The target is an acylphosphatase from the Parcubacteria group.

Target sequence: MGAAKRLVARVYGEVQGVSFRSFVAKKAWELGLTGFVRNETDGTVYLEAEGEEEKLEDLVAACREGNPYARIRDVRTELGETLKKFEGFTIA

Starting nanobody, numbered sequentially along the chain: QVQLQESGGGLVQAGGSLRLSCVASGRIDNDYATVWFRQAPGKERKFVAAIQGDIEIFAESVKGRFTISRDNAKNTVHLQMNSLKPEDTAVYYCHSAKFGSIPGYWGKGTQVTVSS

Backbone model:
Amino acid sequence: MGAAKRLVARVYGEVQGVSFRSFVAKKAWELGLTGFVRNETDGTVYLEAEGEEEKLEDLVAACREGNPYARIRDVRTELGETLKKFEGFTIA
Amino acid sequence: QVQLQESGGGLVQAGGSLRLSCVASGRIDNDYATVWFRQAPGKERKFVAAIQGDIEIFAESVKGRFTISRDNAKNTVHLQMNSLKPEDTAVYYCHSAKFGSIPGYWGKGTQVTVSS
Repeated sequence: MGAAKRLVARVYGEVQGVSFRSFVAKKAWELGLTGFVRNETDGTVYLEAEGEEEKLEDLVAACREGNPYARIRDVRTELGETLKKFEGFTIA
Repeated sequence: QVQLQESGGGLVQAGGSLRLSCVASGRIDNDYATVWFRQAPGKERKFVAAIQGDIEIFAESVKGRFTISRDNAKNTVHLQMNSLKPEDTAVYYCHSAKFGSIPGYWGKGTQVTVSS
């Protein structure tokens, strides 16, 4: 029962072209989170997600584990209380 | 404003099939994530399936039994539900969103009841 938070995360490694955005989106939908995930031109994956802090922590843990095809080098996160109030979760 | 209307629910025997439709009042294209959720009485809404562009994602509980498709010309997403089980009984809702776009609205849902 906590107030909704906003996660900003950037995932480093071999994370593009390996269905990682789909993996993140599936986790976000299963966790009831809103936000988006996108590939960045520097080769990283960037995401923002909003919802309960425990669910956001679960999403970060999933990102650190990755799917079978990704190689996760680092996940950098920032958690805040200022919401953008995303509608659903999308792959940008 | 984009409005969504679910249809195609009903009562069906276990092992049967239903095809749900999610019709949008405005254009929904490959950039929109259209997501089906379901909610049984007294339970929280749970993810079922999603489609965005060529990406199709399913909850583990429905994988292999449900398929999802989009008809861009009719602004419609379909959920084909096969091999239905009593556990699939719920009100099914669709939601469609595009990053950076005006928010969509939830529809009223469509009831699916699977008898044993």

All structures and outcomes here come from computational prediction, and none has been confirmed by experiment.

## Round 1: A97S and F99S

Two serines in the binder's CDR3 loop, A97S and F99S, leave predicted binding about the same. Position 99 trades aromatic contact with target F36 and A92 for a hydrogen bond to target T90, while position 97 still only grazes the surface. Binder G104 gains a backbone hydrogen bond to target E87. The new bonds may offset the lost packing, and the starting design remains the current lead.

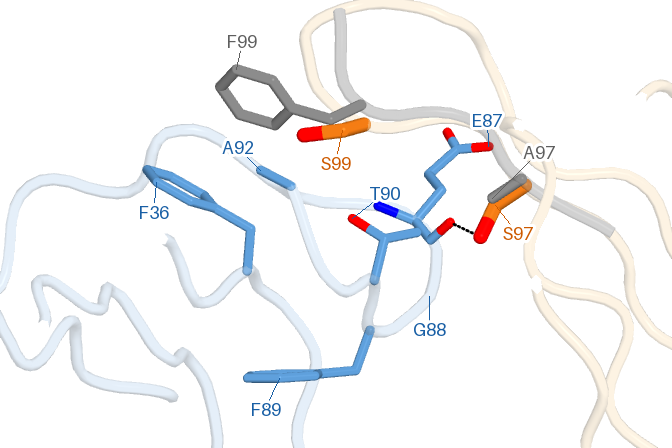
A97S and F99S, with old side chains in gray, new ones in orange, and target F36, E87 to T90 and A92 in blue. In every panel, a dashed line is a polar contact in that particular model; the text goes by what most predictions agree on, which may be fewer bonds.

## Round 2: A33S and A50S

A33S in CDR1 and A50S in CDR2 bring a large predicted loss. The original alanines rest against target T90 and W29, respectively. These spots may have little tolerance for a hydroxyl, but the variant cannot be placed reliably, so its contacts are unknown.

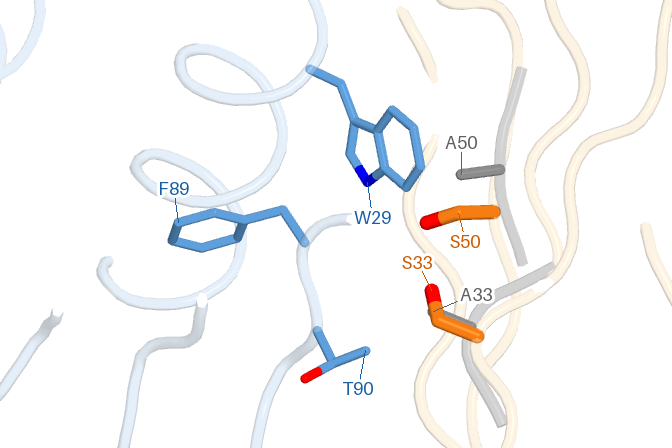
A33S and A50S with target W29, F89 and T90.

## Round 3: A50S and F58N

Pairing A50S with F58N in CDR2 makes predicted binding much weaker. S50 only skims target W29, and position 58 stays at the fringe of target K26. Binder I57 also loses W29 as binder F37 picks it up, and binder F99 leaves target A92. A polar serine may suit the tryptophan poorly, though either substitution could be responsible.

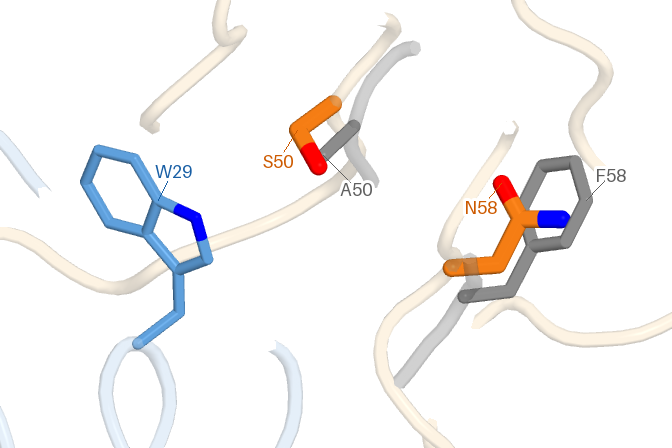
A50S and F58N with target W29.

## Round 4: I57L and H95R

With I57L in CDR2 and H95R in CDR3, the design underperforms badly in silico. Leucine keeps isoleucine's contacts with target S22, K26 and W29, and arginine turns a packing contact with target E87 into a salt bridge. Binder F99 loses target A92, but otherwise the contacts do little to explain the drop.

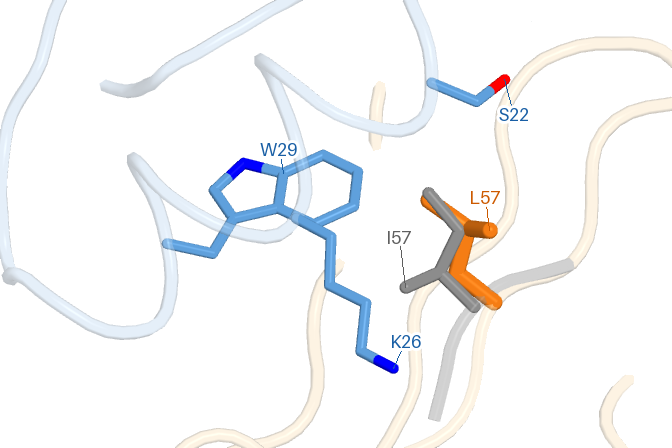
I57L with target S22, K26 and W29.

## Round 5: F99H

F99H in CDR3 yields a predicted gain. Histidine lies against target F36 and A92, just as phenylalanine does. Its smaller, more polar ring may suit this spot at the target's C-terminus, although the unchanged contacts offer no clear reason. This variant becomes the current lead.

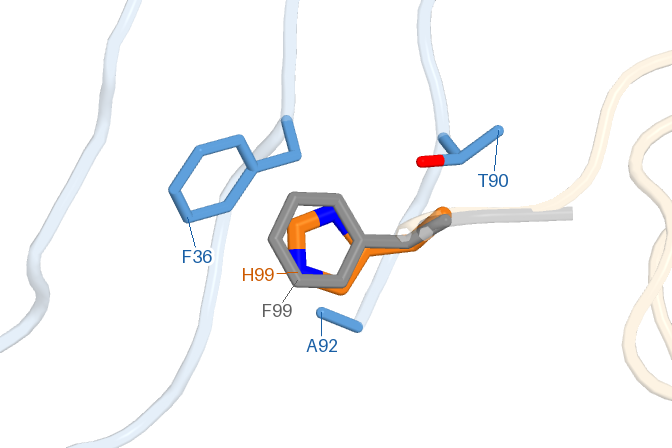
F99H with target F36, T90 and A92.

## Round 6: G100F

Predicted binding is much weaker with G100F in CDR3. The glycine has no stable contact, whereas phenylalanine reaches target F36 and F86. Meanwhile, binder H99 loses target F36 and A92, and binder A33 loses target T90. The bulky ring seems to make room for itself at the expense of existing contacts.

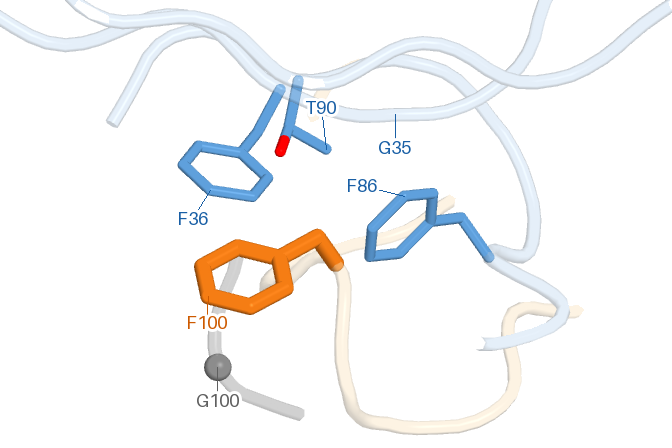
G100F near target F36, F86 and T90, with the old binder laid onto the new pose.

## Round 7: G100F and I102R

Combining G100F with another CDR3 substitution, I102R, gives a predicted loss. F100 again meets target F36 and F86, and binder H99 again loses both partners. R102 brushes target E87, where isoleucine makes no lasting contact. The loss is milder than with G100F alone, perhaps because a positive charge now sits near that glutamate.

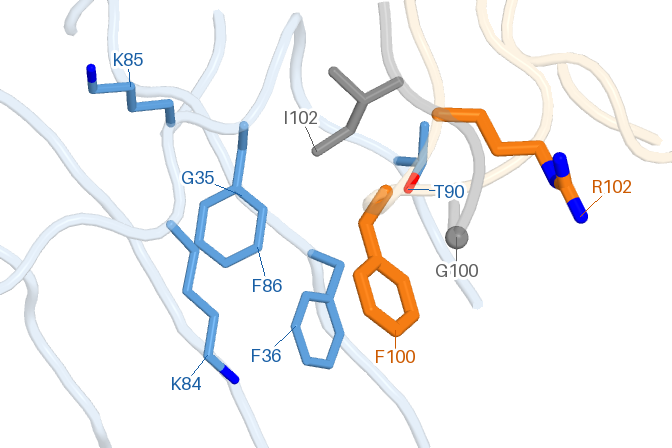
G100F and I102R with target F36, K84, K85 and F86.

## Round 8: F58Y and H99P

F58Y and H99P together underperform the current lead by a wide margin in silico. Position 58 still only grazes target K26, while position 99 moves from target F36 and A92 to T90. Proline restricts the backbone and may distort CDR3, but this pair does not separate the two effects.

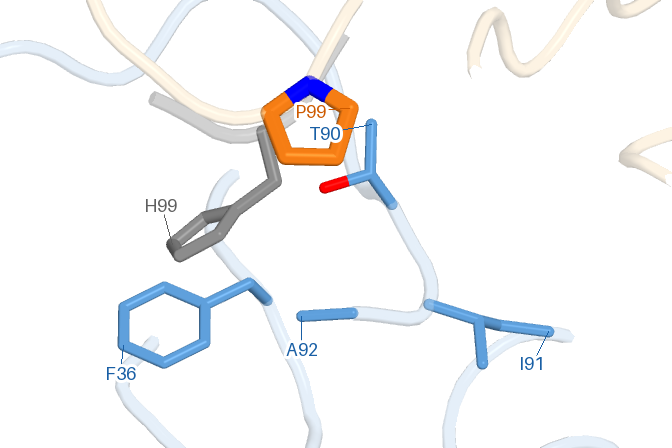
H99P with target F36, T90, I91 and A92.

## Round 9: F58Y and G100F

Predicted binding is weaker when F58Y accompanies G100F. Position 58 goes from a glancing contact to a backbone hydrogen bond with target K26. F100 once more settles against target F36 and F86 as binder H99 loses target F36 and A92. The tyrosine appears to soften the cost of G100F without cancelling it.

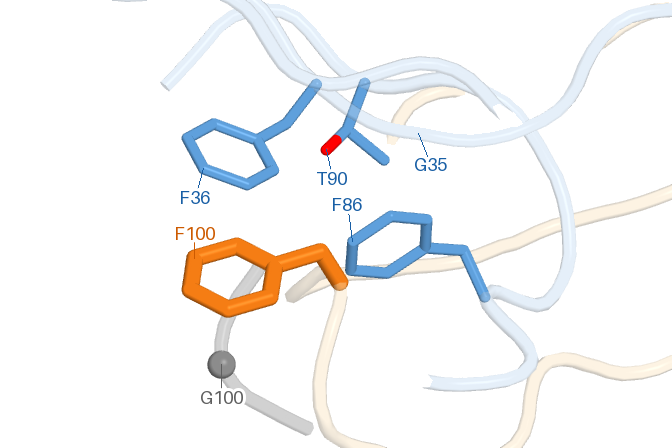
G100F near target G35, F36, F86 and T90, with the old binder superimposed on the new pose.

## Round 10: G104A

G104A in CDR3 makes no appreciable difference in silico. Glycine lightly touches target E87, and alanine has no consistent partner, so little seems to be at stake in this arrangement of the loop. The current lead still carries only F99H.

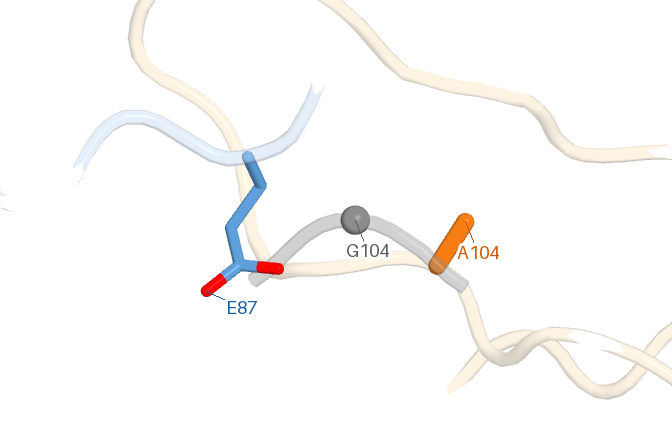
G104A with target E87.

## Round 11: A33R

A large predicted loss follows A33R in CDR1. Alanine's methyl group fits against target T90, whereas the arginine variant has no dependable docked position. A long, charged side chain probably cannot fit here, in keeping with a site that prefers something small and nonpolar.

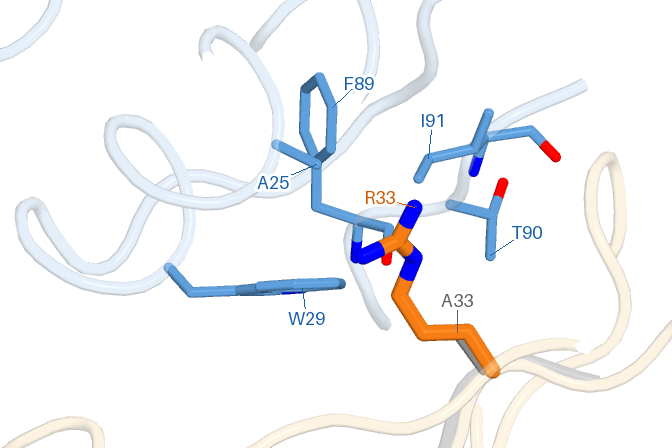
A33R laid onto the earlier design's pose, near target W29, F89, T90 and I91.

## Round 12: Q52N and H95N

The design carrying Q52N in CDR2 and H95N in CDR3 underperforms in silico. N52 preserves glutamine's packing with target I91 and its hydrogen bond to that residue's backbone. N95 replaces faint contact with target E87 and G88 with a hydrogen bond to the E87 backbone. These contacts do not account for the loss.

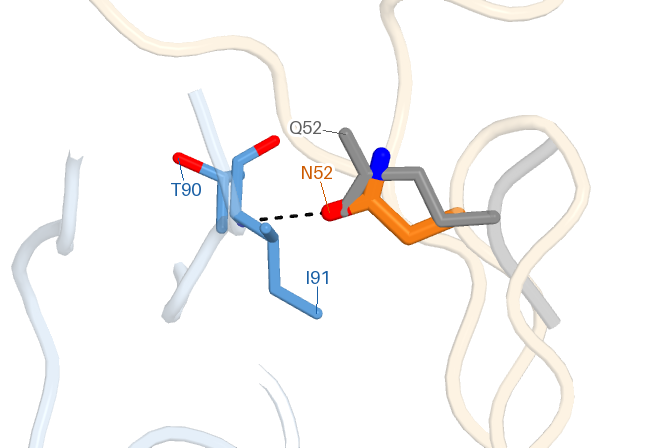
Q52N with target T90 and I91.

## Round 13: H99P

On its own, H99P makes predicted binding much weaker, so it could explain round 8 without F58Y. Proline keeps target A92 but exchanges target F36 for T90. Since the serine variant in round 1 gives up F36 at no net cost, the likelier problem is proline's rigid backbone or its inability to donate a hydrogen bond.

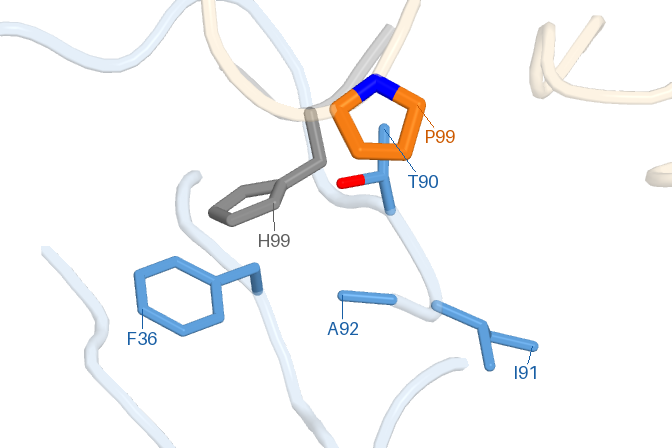
H99P beside target F36, T90, I91 and A92.

## Round 14: A97Q and G104A

Together, A97Q and G104A outperform the current lead in silico. Where A97 only skims the target, the longer glutamine hydrogen-bonds to the backbone of target G88 and F89 and nestles against G88 and T90. A104 now rests on target E87 and bonds to it through its own backbone. Binder I102 joins in, contacting target F86 and forming a backbone-to-backbone hydrogen bond with E87, although binder H99 lets go of target F36.

Because G104A alone is neutral, the gain appears to need glutamine, either by itself or in cooperation with alanine. Both substitutions join F99H in the current lead.

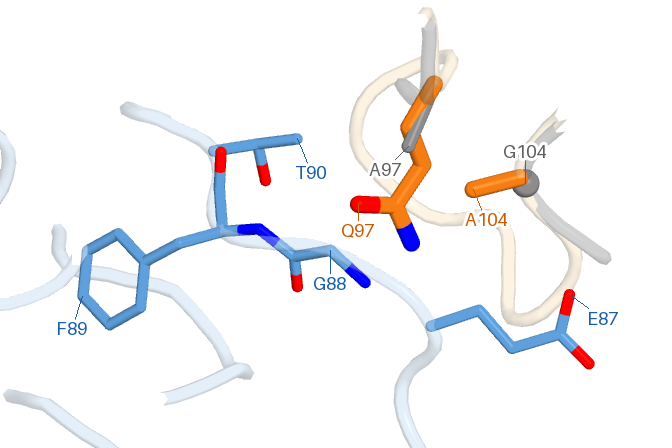
A97Q and G104A with target E87, G88, F89 and T90.

## Round 15: I102Y and P103D

I102Y and P103D in CDR3 produce a steep predicted loss. Tyrosine gives up isoleucine's hold on target F86 and E87, only brushing K84 and E87, and D103 lacks even proline's light contact with E87. Hydrogen bonds from binder Q97 to target F89 and from binder A104 to target E87 also disappear. Tyrosine's bulk, the loss of proline's rigidity or repulsion between aspartate and E87 could each unsettle the loop.

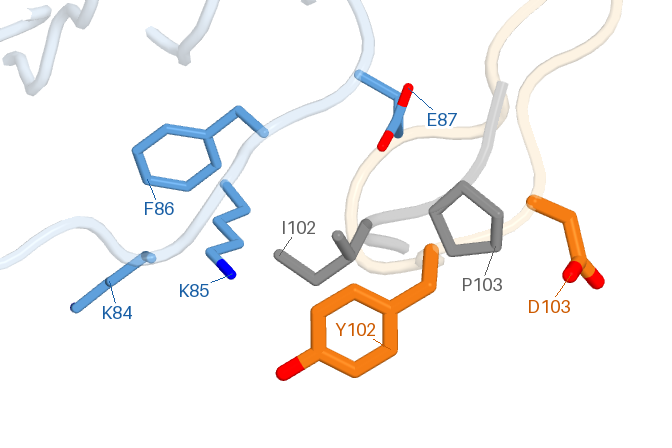
I102Y and P103D with target K84, K85, F86 and E87.

## Round 16: I55V

Predicted binding holds about steady with I55V in CDR2. Isoleucine sits against target I91, while the shorter valine just reaches target I91 and S22. Close packing here seems to contribute little, and the current lead keeps I55.

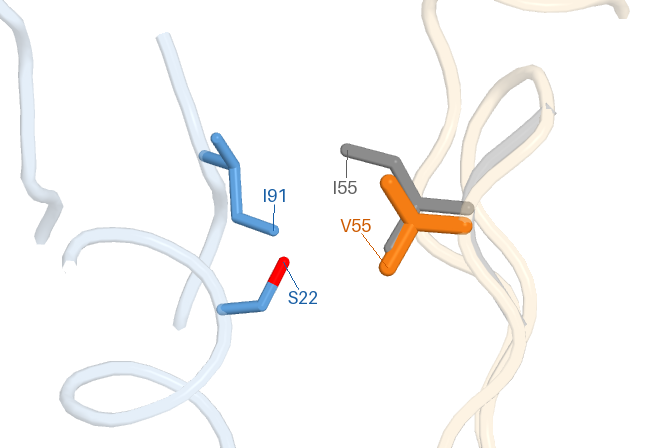
I55V with target S22 and I91.

## Round 17: Q97R

Q97R underperforms sharply in silico. Arginine retains contact with target T90 but bonds to the backbone of target E87 instead of G88 and F89. Binder H95 loses its own bond to that E87 backbone, and binder I102 disengages from target F86 and E87. The longer side chain seems to compete with its neighbours.

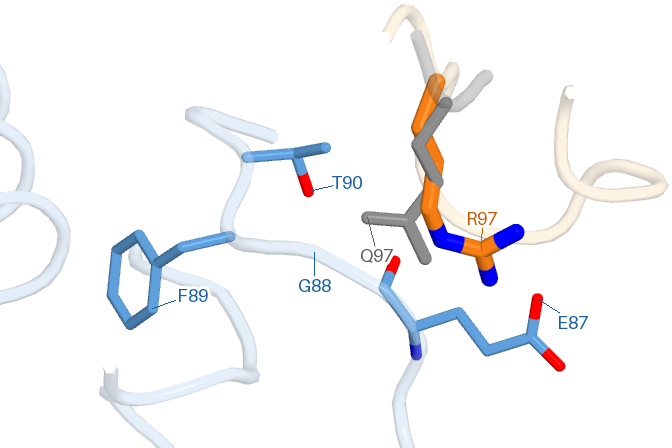
Q97R with target E87, G88, F89 and T90.

## Round 18: Q97D

With Q97D, predicted binding is far weaker. Aspartate keeps the bond to target G88 and the packing with G88 and T90, but misses target F89. Binder I102 again loses target F86 and E87. Shorter and negatively charged, aspartate lacks glutamine's ability to both donate and accept hydrogen bonds, which may be what holds this loop in place.

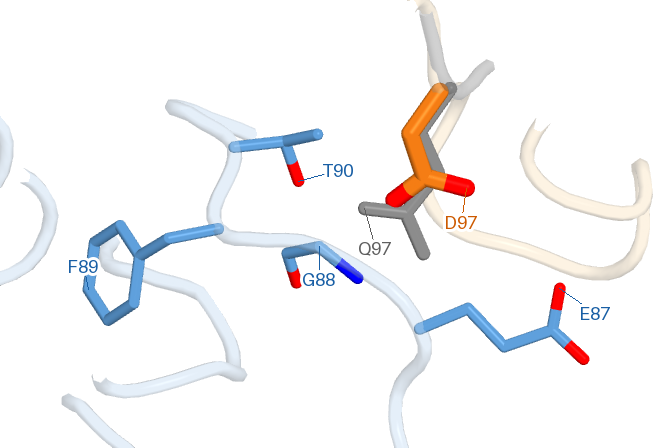
Q97D with target E87, G88, F89 and T90.

## Round 19: A33Y and I55S

A33Y with I55S brings a heavy predicted loss. The original residues contact target T90 and I91, respectively, and no trustworthy complex emerges for the variant. Crowding by tyrosine would fit the other results at position 33, though a polar serine at 55 may contribute.

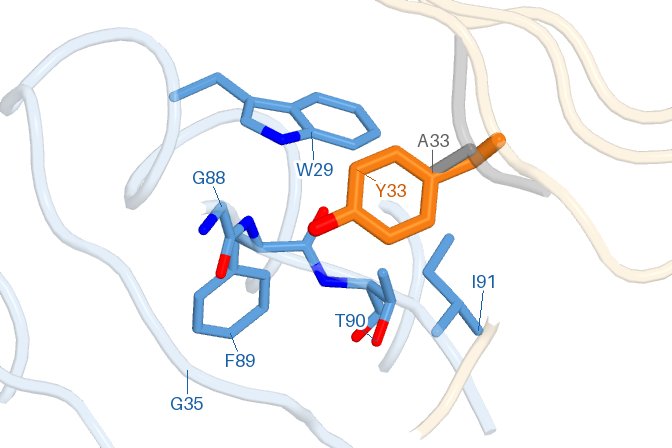
A33Y laid onto the earlier design's pose, near target W29, G35 and G88 to I91.

## What this target wants

The best design is the one from round 14, carrying A97Q, F99H and G104A. Its predicted binding is much stronger than the starting nanobody's, and its interface is modelled with confidence.

Final sequence: QVQLQESGGGLVQAGGSLRLSCVASGRIDNDYATVWFRQAPGKERKFVAAIQGDIEIFAESVKGRFTISRDNAKNTVHLQMNSLKPEDTAVYYCHSQKHGSIPAYWGKGTQVTVSS

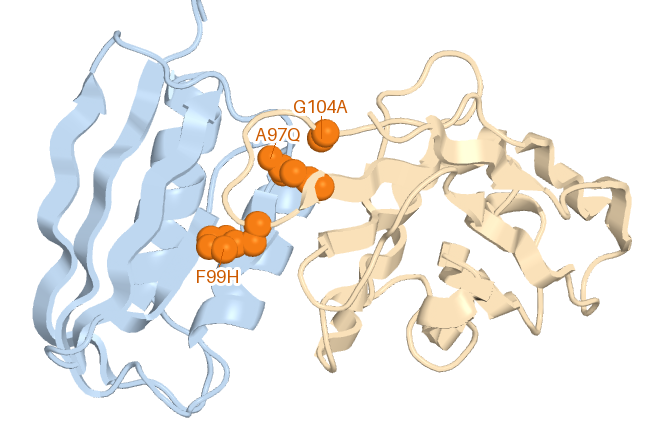
The final complex, with the target in pale blue, the binder in pale orange and the side chains changed by A97Q, F99H and G104A as orange spheres.

The predictions favor a binder that hydrogen-bonds along the target's backbone from E87 to I91. Binder Q97 is central, engaging target G88 and F89, and neither arginine nor aspartate can replace its neutral amide. Around it, binder H95, I102 and A104 bond to target E87, the nonpolar I102 side chain meets target F86, and binder Q52 holds target I91. At binder position 99, beside target A92, histidine is preferred to phenylalanine.

On the target's helix, the models favor nonpolar side chains around W29, supplied by binder V35, F47, A50 and I57, while binder E60 forms a salt bridge with target K26. Binder position 33, against target T90, appears best left as alanine, whereas position 55 accepts isoleucine or valine.

The predictions disfavor larger residues at binder position 33, proline at 99 and phenylalanine at 100. Serine at 50, tyrosine at 102 and aspartate at 103 are also suspect, though they appear only in pairs. Above all, the predictions favor new contacts that support the surrounding interface, since an added salt bridge or aromatic contact can still come with a loss.